# Helices against a tyrosine-rich loop: notes on a DUF1499 minibinder

The target was a DUF1499 domain-containing protein from Zhongshania, and the site poses an awkward chemical problem. Its loops present several aromatic rings side by side, which call for greasy partners, yet charged residues of both signs are scattered among them. A binder has to cover the rings without leaving charges unpaired or facing their own kind. Every structure and binding effect described here was calculated, not measured, so whether any of these designs really binds is unknown.

Target sequence: MYKLIILLAASALSACSTAPMQNAANTQFGPCPSAPRCVSSLEVGSKHIAALTVNSVEQWQLLQETLLNMPRTNVVERQANYLHAVTHSAIMRYRDDIELRYQPNTNRAEVRSASYLGYYDFEVNRERVETLRKLFNAAKNN

Starting binder, a 71-residue minibinder: MSDRDLERRKRSFRRELRALAQDPRATIRDLEDLYEAIQEARKGYSPEQKRALRDDLMDIVDEVFERLRRR

Predicted structure:
Amino acid sequence: MYKLIILLAASALSACSTAPMQNAANTQFGPCPSAPRCVSSLEVGSKHIAALTVNSVEQWQLLQETLLNMPRTNVVERQANYLHAVTHSAIMRYRDDIELRYQPNTNRAEVRSASYLGYYDFEVNRERVETLRKLFNAAKNN
Amino acid sequence: MSDRDLERRKRSFRRELRALAQDPRATIRDLEDLYEAIQEARKGYSPEQKRALRDDLMDIVDEVFERLRRR
């Protein structure tokens, strides 16, 4: 029957860029776990962290490169407006997941940084996002 | 902070964490207080020292939490 169905599954999501903004807001990050090992721009209260300001696709590319240049940070998944990266400890004892979702209509990137294991994250997820913000803002102004 | 001072503090925090695990009257609040002291101490550490502290203490903190939670 239709080979077109396979192509639509792979590339249609990219070709329908106007539709992802509506769905991206509703299907972005899952909630933080109840334990204090996660920050997200989509959370409220103690887990909240500010989204990043991203004024162009070029800045979105810069933000992604800024994150991936941080130590021990590697890509898991990359889409046009989404990046999932991971970082591991030097002894592979733990894994932190970092997610970015660019929303061009509102000039922001939502962010989530969460530890896979443990109860406390020793505030590393908040510190990572704030370090990323500092590096990204410095790079934007150069 | 020097590496010798960091190693001394790591041993001290580990000792306090084990004491909480062994104290039948200890509570989650006692762990929260110790965790806050650990976080205050690490404000003076370099990024490498902060990673080393997490690497060293994460497992025992999780063990203590699970023991206290089950009470």

At the start, helices 2 and 3 of the binder did the work. Helix 2 lay along the target's Y120 and F122, with L31, Y35, I38, Q39 and R42 making the contacts. Helix 3 reached Y94, D96, Y119, F122 and E127, largely through charged side chains, with L57, M58, V61 and F65 adding greasy ones.

## Helix 2 beside F122 and E123

Round 1 was Q39R, and it performed about the same in silico, so the running best stayed as it was. Binder residue Q39 had packed against the target's F122 and hydrogen-bonded to its backbone. R39 turned to the target's E123 instead, with packing and a salt bridge, while the binder's R42 picked up packing on F122. The new charge pair probably made up for the lost hydrogen bond.

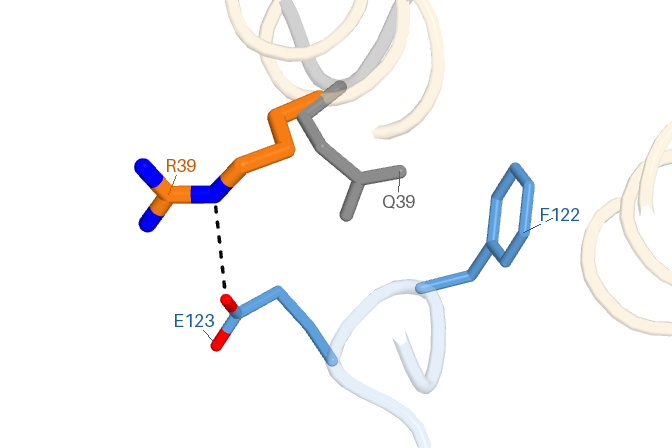
Q39R near target residues F122 and E123, with the old side chain in gray, the new one in orange and the target in blue. Dashes in these pictures mark polar contacts in a single prediction; the discussion ignores those that don't recur across predictions.

## The charged side of helix 3

Round 2 paired K50D with R54W, and the double change underperformed badly in silico; it was dropped. K50 had formed a salt bridge with the target's E127. R54 had done more: a salt bridge with D96, a hydrogen bond to S115, and packing on Y94, F122 and V124. The model found no clear arrangement for the variant. D50 would bring a negative charge towards E127, and W54 cannot pair with D96, so either change may have hurt.

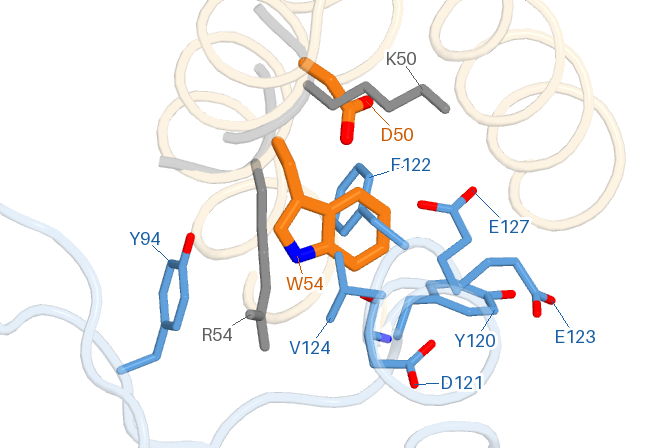
K50D and R54W laid onto the earlier design's pose, with target residues Y94, Y120, D121, F122, E123, V124 and E127.

Round 3 combined R51Q and D62I, for a large predicted loss, and the running best stood. R51 had packed on the target's R72 despite their like charges. D62 had packed on G118 and hydrogen-bonded to the backbone of Y119. Isoleucine's side chain cannot make that hydrogen bond, which may be part of the reason, but the two changes were never separated and the predicted pose was too uncertain to read.

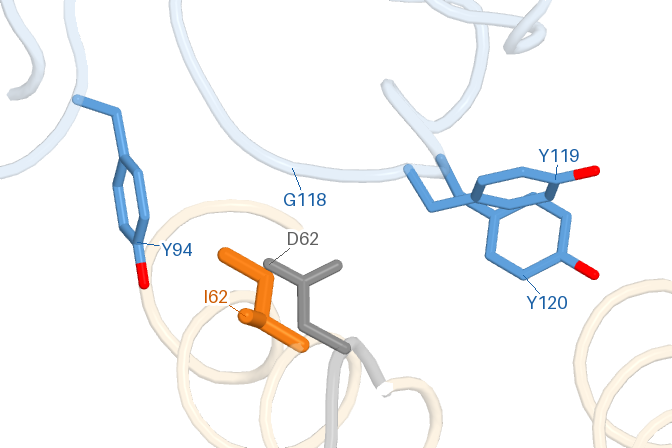
D62I with target residues Y94, G118, Y119 and Y120.

Round 4 was D55N, which was predicted to diminish binding and was not kept. D55 had packed on the target's I91 and hydrogen-bonded to Y94. Asparagine is nearly the same size and can still hydrogen-bond, so the missing negative charge is the likeliest culprit, although the contacts showed no salt bridge for it to lose.

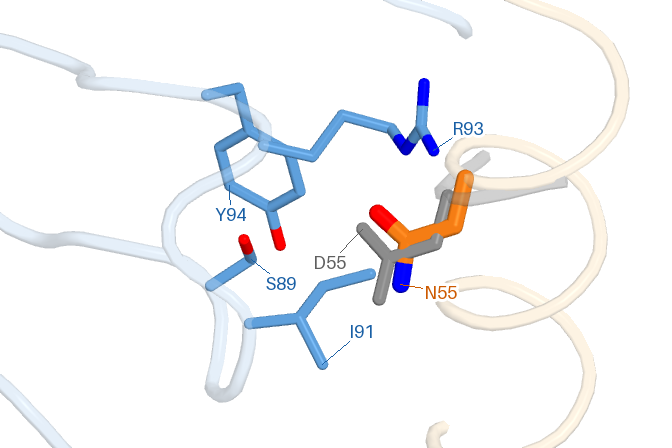
D55N with target residues S89, I91, R93 and Y94.

Round 5 was K50Y, another predicted loss, and it too was set aside. Here K50 was changed alone, and what disappeared was its salt bridge with the target's E127. Tyrosine carries no positive charge to replace it, an inference that also fits K50D in round 2.

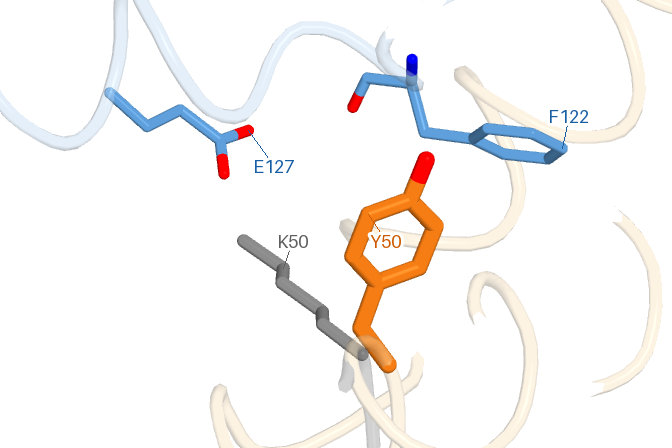
K50Y laid onto the earlier design's pose, with target residues F122 and E127.

## From the tyrosine pair to R93

Round 6 joined Y35L to Q39R, and the pair outperformed the running best in silico, so both were carried forward. Y35 had packed on the target's Y120 and F122 and hydrogen-bonded to the backbone of F122. L35 packed on Y119 and Y120 instead, and R39 packed on E123. The binder's L31 and V61 both lost their packing on Y120. Since Q39R alone had changed little, the gain came from Y35L or from the combination. A plausible reason is that leucine offers the rings a greasy surface with no hydroxyl to satisfy.

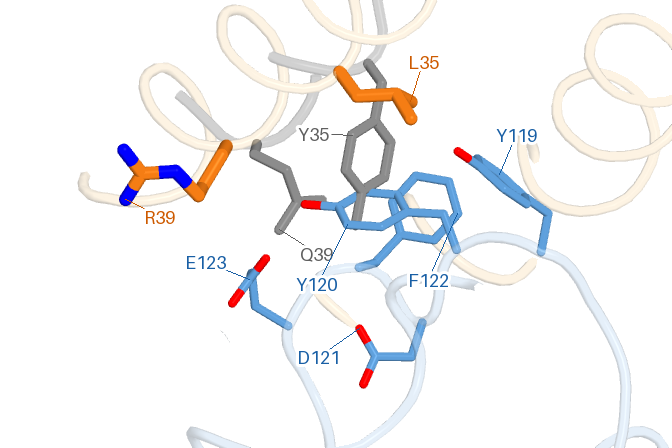
Y35L and Q39R with target residues Y119, Y120, D121, F122 and E123.

Round 7 was D59S, and the prediction hardly moved; D59 stayed. The aspartate had formed a salt bridge with the target's R93, whereas S59 made only marginal contact with it. That salt bridge seems to have counted for little in the model.

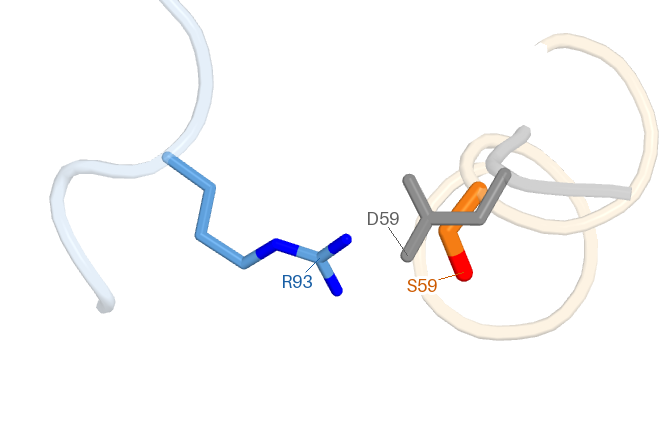
D59S with target residue R93.

Round 8 put L35A together with M58E, and the result was far worse in silico, so neither was kept. L35 had covered the target's Y119 and Y120, and M58 had packed on Y94. Alanine offers much less greasy surface, and glutamate puts a charge where a greasy side chain had met a ring. Either could explain the drop, and no reliable pose was available to help choose.

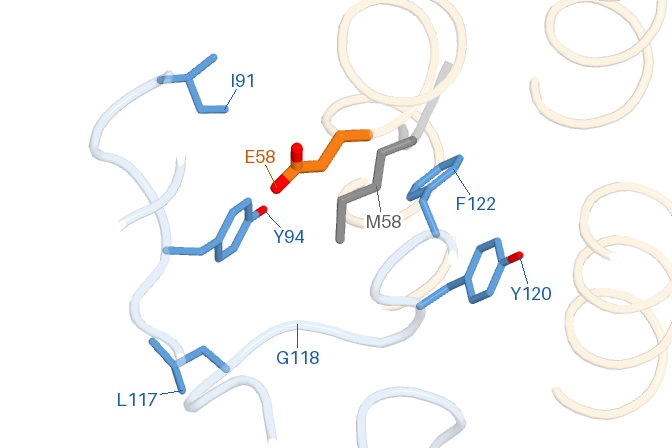
M58E with target residues I91, Y94, L117, G118, Y120 and F122.

Round 9 was E32F, a large predicted loss that left the running best in place. E32 had made only slight contact with the target's Y119, so the lost contacts do not explain the size of the fall. The bulky new ring may have disturbed its surroundings, but the model gave no dependable pose to check.

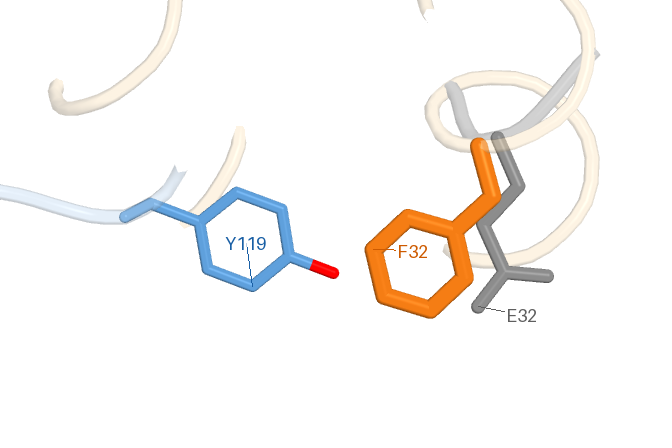
E32F laid onto the earlier design's pose, with target residue Y119.

Round 10 brought L35M and F65D together, which was predicted to diminish binding severely; both were discarded. L35 still had its place on the target's Y119 and Y120, and F65 packed on Y119. Methionine remains greasy, while aspartate is small and charged, a poor partner for a ring. That makes F65D the more suspect of the two, though nothing isolated it.

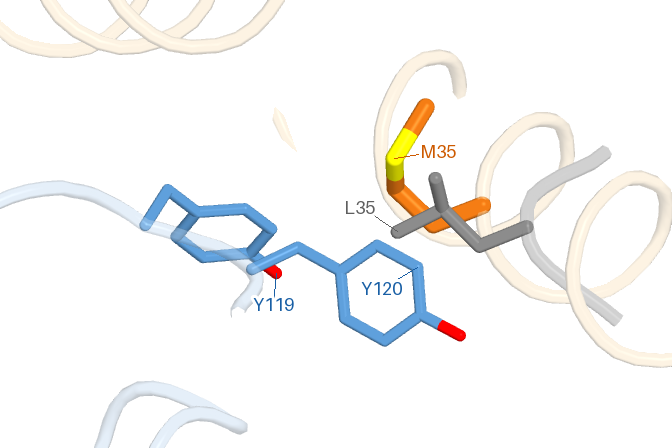
L35M with target residues Y119 and Y120.

## Leucines over F122, and R54

Round 11 was L53V, and it underperformed in silico, so L53 remained. Oddly, V53 packed on the target's F122, which L53 had scarcely reached. Elsewhere, however, the binder's I38 lost its packing on F122, and the backbone of D55 lost a hydrogen bond to R93. Those losses probably outweighed the local gain.

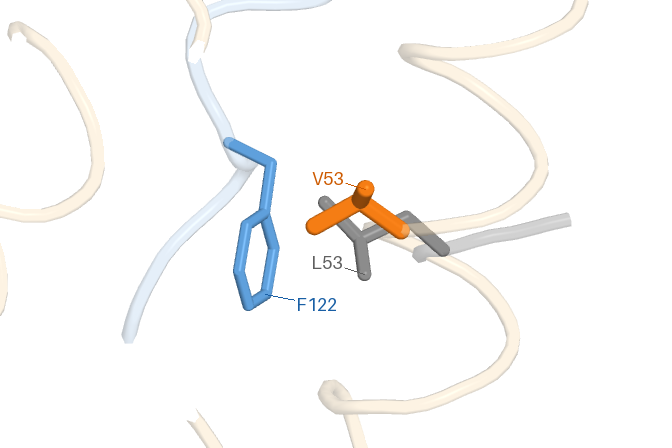
L53V with target residue F122.

Round 12 was L57I, and the predicted loss was large; the leucine stayed. L57 had packed on the target's F122. Isoleucine is equally greasy and has the same number of atoms, so only its shape differs. This spot may be sensitive to shape, but the contacts could not confirm it, as the variant's pose was unclear.

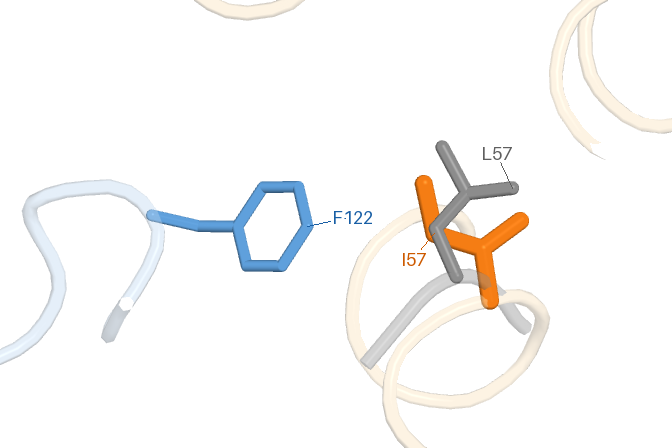
L57I with target residue F122.

Round 13 coupled L31I with R54E, and this pair also fared far worse in silico and was rejected. L31 had packed on the target's Y119, and R54 still held its salt bridge with D96, its hydrogen bond to S115 and its packing on Y94, F122 and V124. Glutamate would set a negative charge against D96, a likely reason for trouble, though the share due to L31I is unknown.

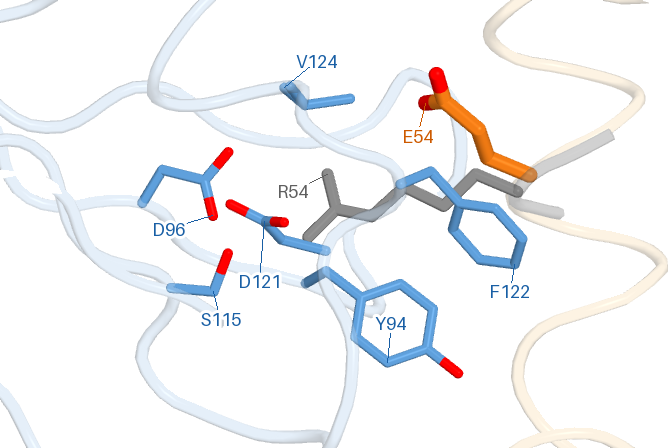
R54E with target residues Y94, D96, S115, D121, F122 and V124.

## Between Y94 and E123

Round 14 was M58G, which outperformed the running best in silico and replaced it. M58 had packed on the target's Y94, and G58 made only faint contact with Y94 and F122. The binder's D55 gained packing on I91, while D59 lost its salt bridge with R93. Removing the bulk may have let D55 settle, but the contacts explain the gain only weakly. Glycine also tends to loosen helices, so the fold would deserve a check.

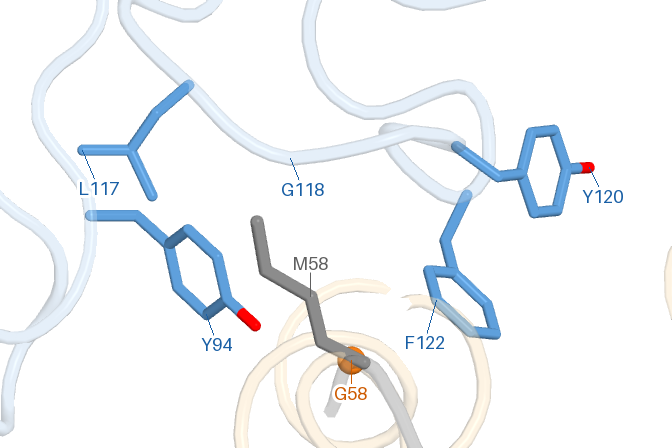
M58G with target residues Y94, L117, G118, Y120 and F122.

Round 15 matched L35N with F65L, for a large predicted loss, and the running best was unchanged. N35 kept its packing on the target's Y120 but lost Y119, while L65 still packed on Y119. A polar amide suits the rings less well than leucine, and L65 gave up an aromatic ring, so the blame cannot be assigned.

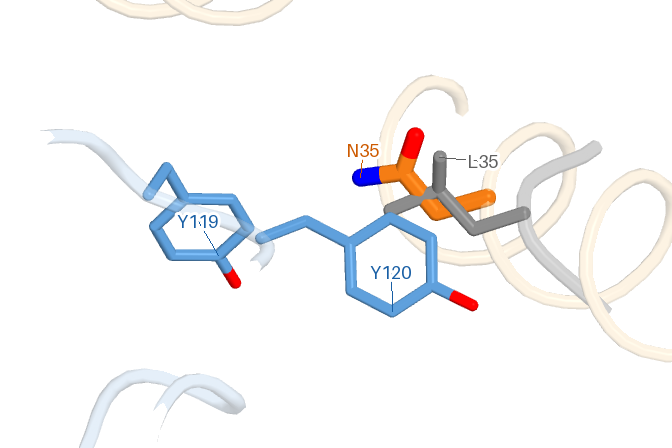
L35N with target residues Y119 and Y120.

Round 16 was R42M, and it was predicted to boost binding by a wide margin, becoming the new running best. R42 had hydrogen-bonded to the backbone of the target's F122 and packed on E123. M42 packed on Y120, F122 and E123 together, and the binder's R51 gained packing on V124. A long, greasy side chain probably suited the two rings better than a charged one.

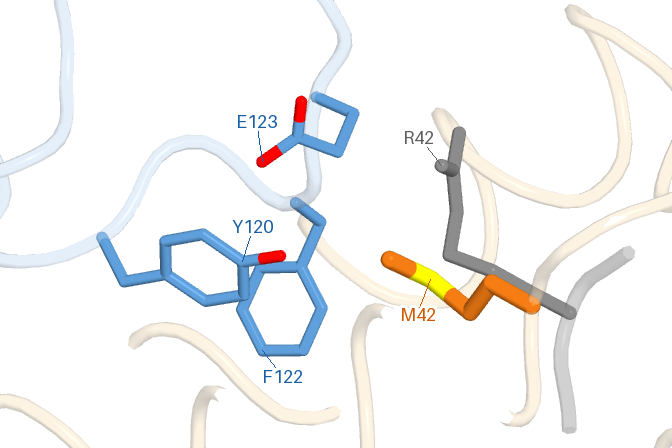
R42M with target residues Y120, F122 and E123.

Round 17 was L35V, which came out level with the running best, so L35 was retained. V35 still packed on the target's Y119 and Y120. The binder's R39 gained a salt bridge with E123, and P47 packed on E127, without a clear predicted benefit. Both side chains are greasy, which may be what mattered most here.

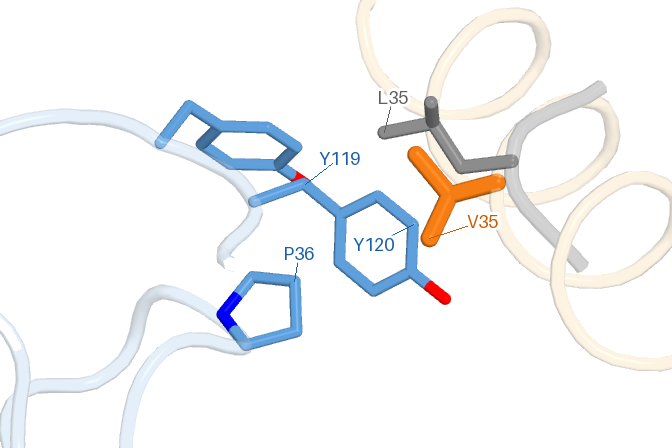
L35V with target residues P36, Y119 and Y120.

The overall best was therefore the design from round 16, carrying Y35L, Q39R, M58G and R42M, and it was predicted to be far better than the start.

Best design: MSDRDLERRKRSFRRELRALAQDPRATIRDLEDLLEAIREAMKGYSPEQKRALRDDLGDIVDEVFERLRRR

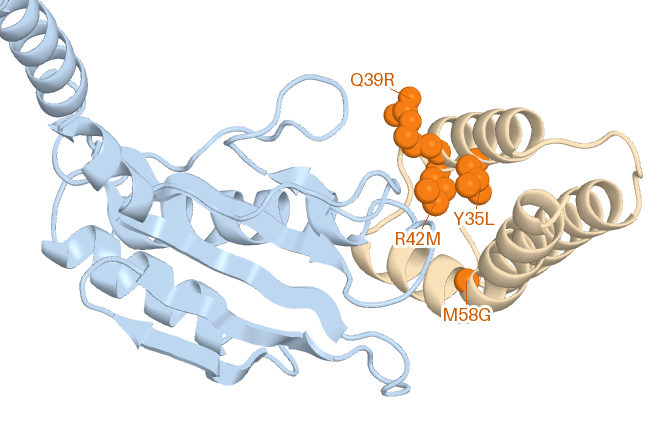
The whole final complex, with the target in pale blue, the binder in pale orange and the side chains that differ from the start as orange spheres.

## What this target wants from a binder

The predictions favored greasy side chains on helix 2 over the target's Y119, Y120 and F122. Leucine or valine served at binder position 35, and methionine at 42 was the clearest single gain. Alanine, methionine and asparagine at 35 appeared only in failing pairs, so their own effects stayed open. Over F122, helix 3 favored leucine at 53 and 57, where even a change to another greasy residue cost predicted binding.

Around that core, charge had to match its partner. A lysine at 50 facing E127 and an aspartate at 55 near I91 and Y94 were each supported by single changes. Arginine at 54, between D96 and S115, looked equally important, as did aspartate at 62 and phenylalanine at 65 beside Y119, but these were only ever changed alongside something else. Positions 39 and 59 were more forgiving, and glycine was favored at 58.

The things to avoid, as far as the predictions go, were a bulky aromatic at 32, loss of the positive charge at 50 and, more tentatively, negative charge near D96 or E127 and polar or charged side chains against the tyrosines.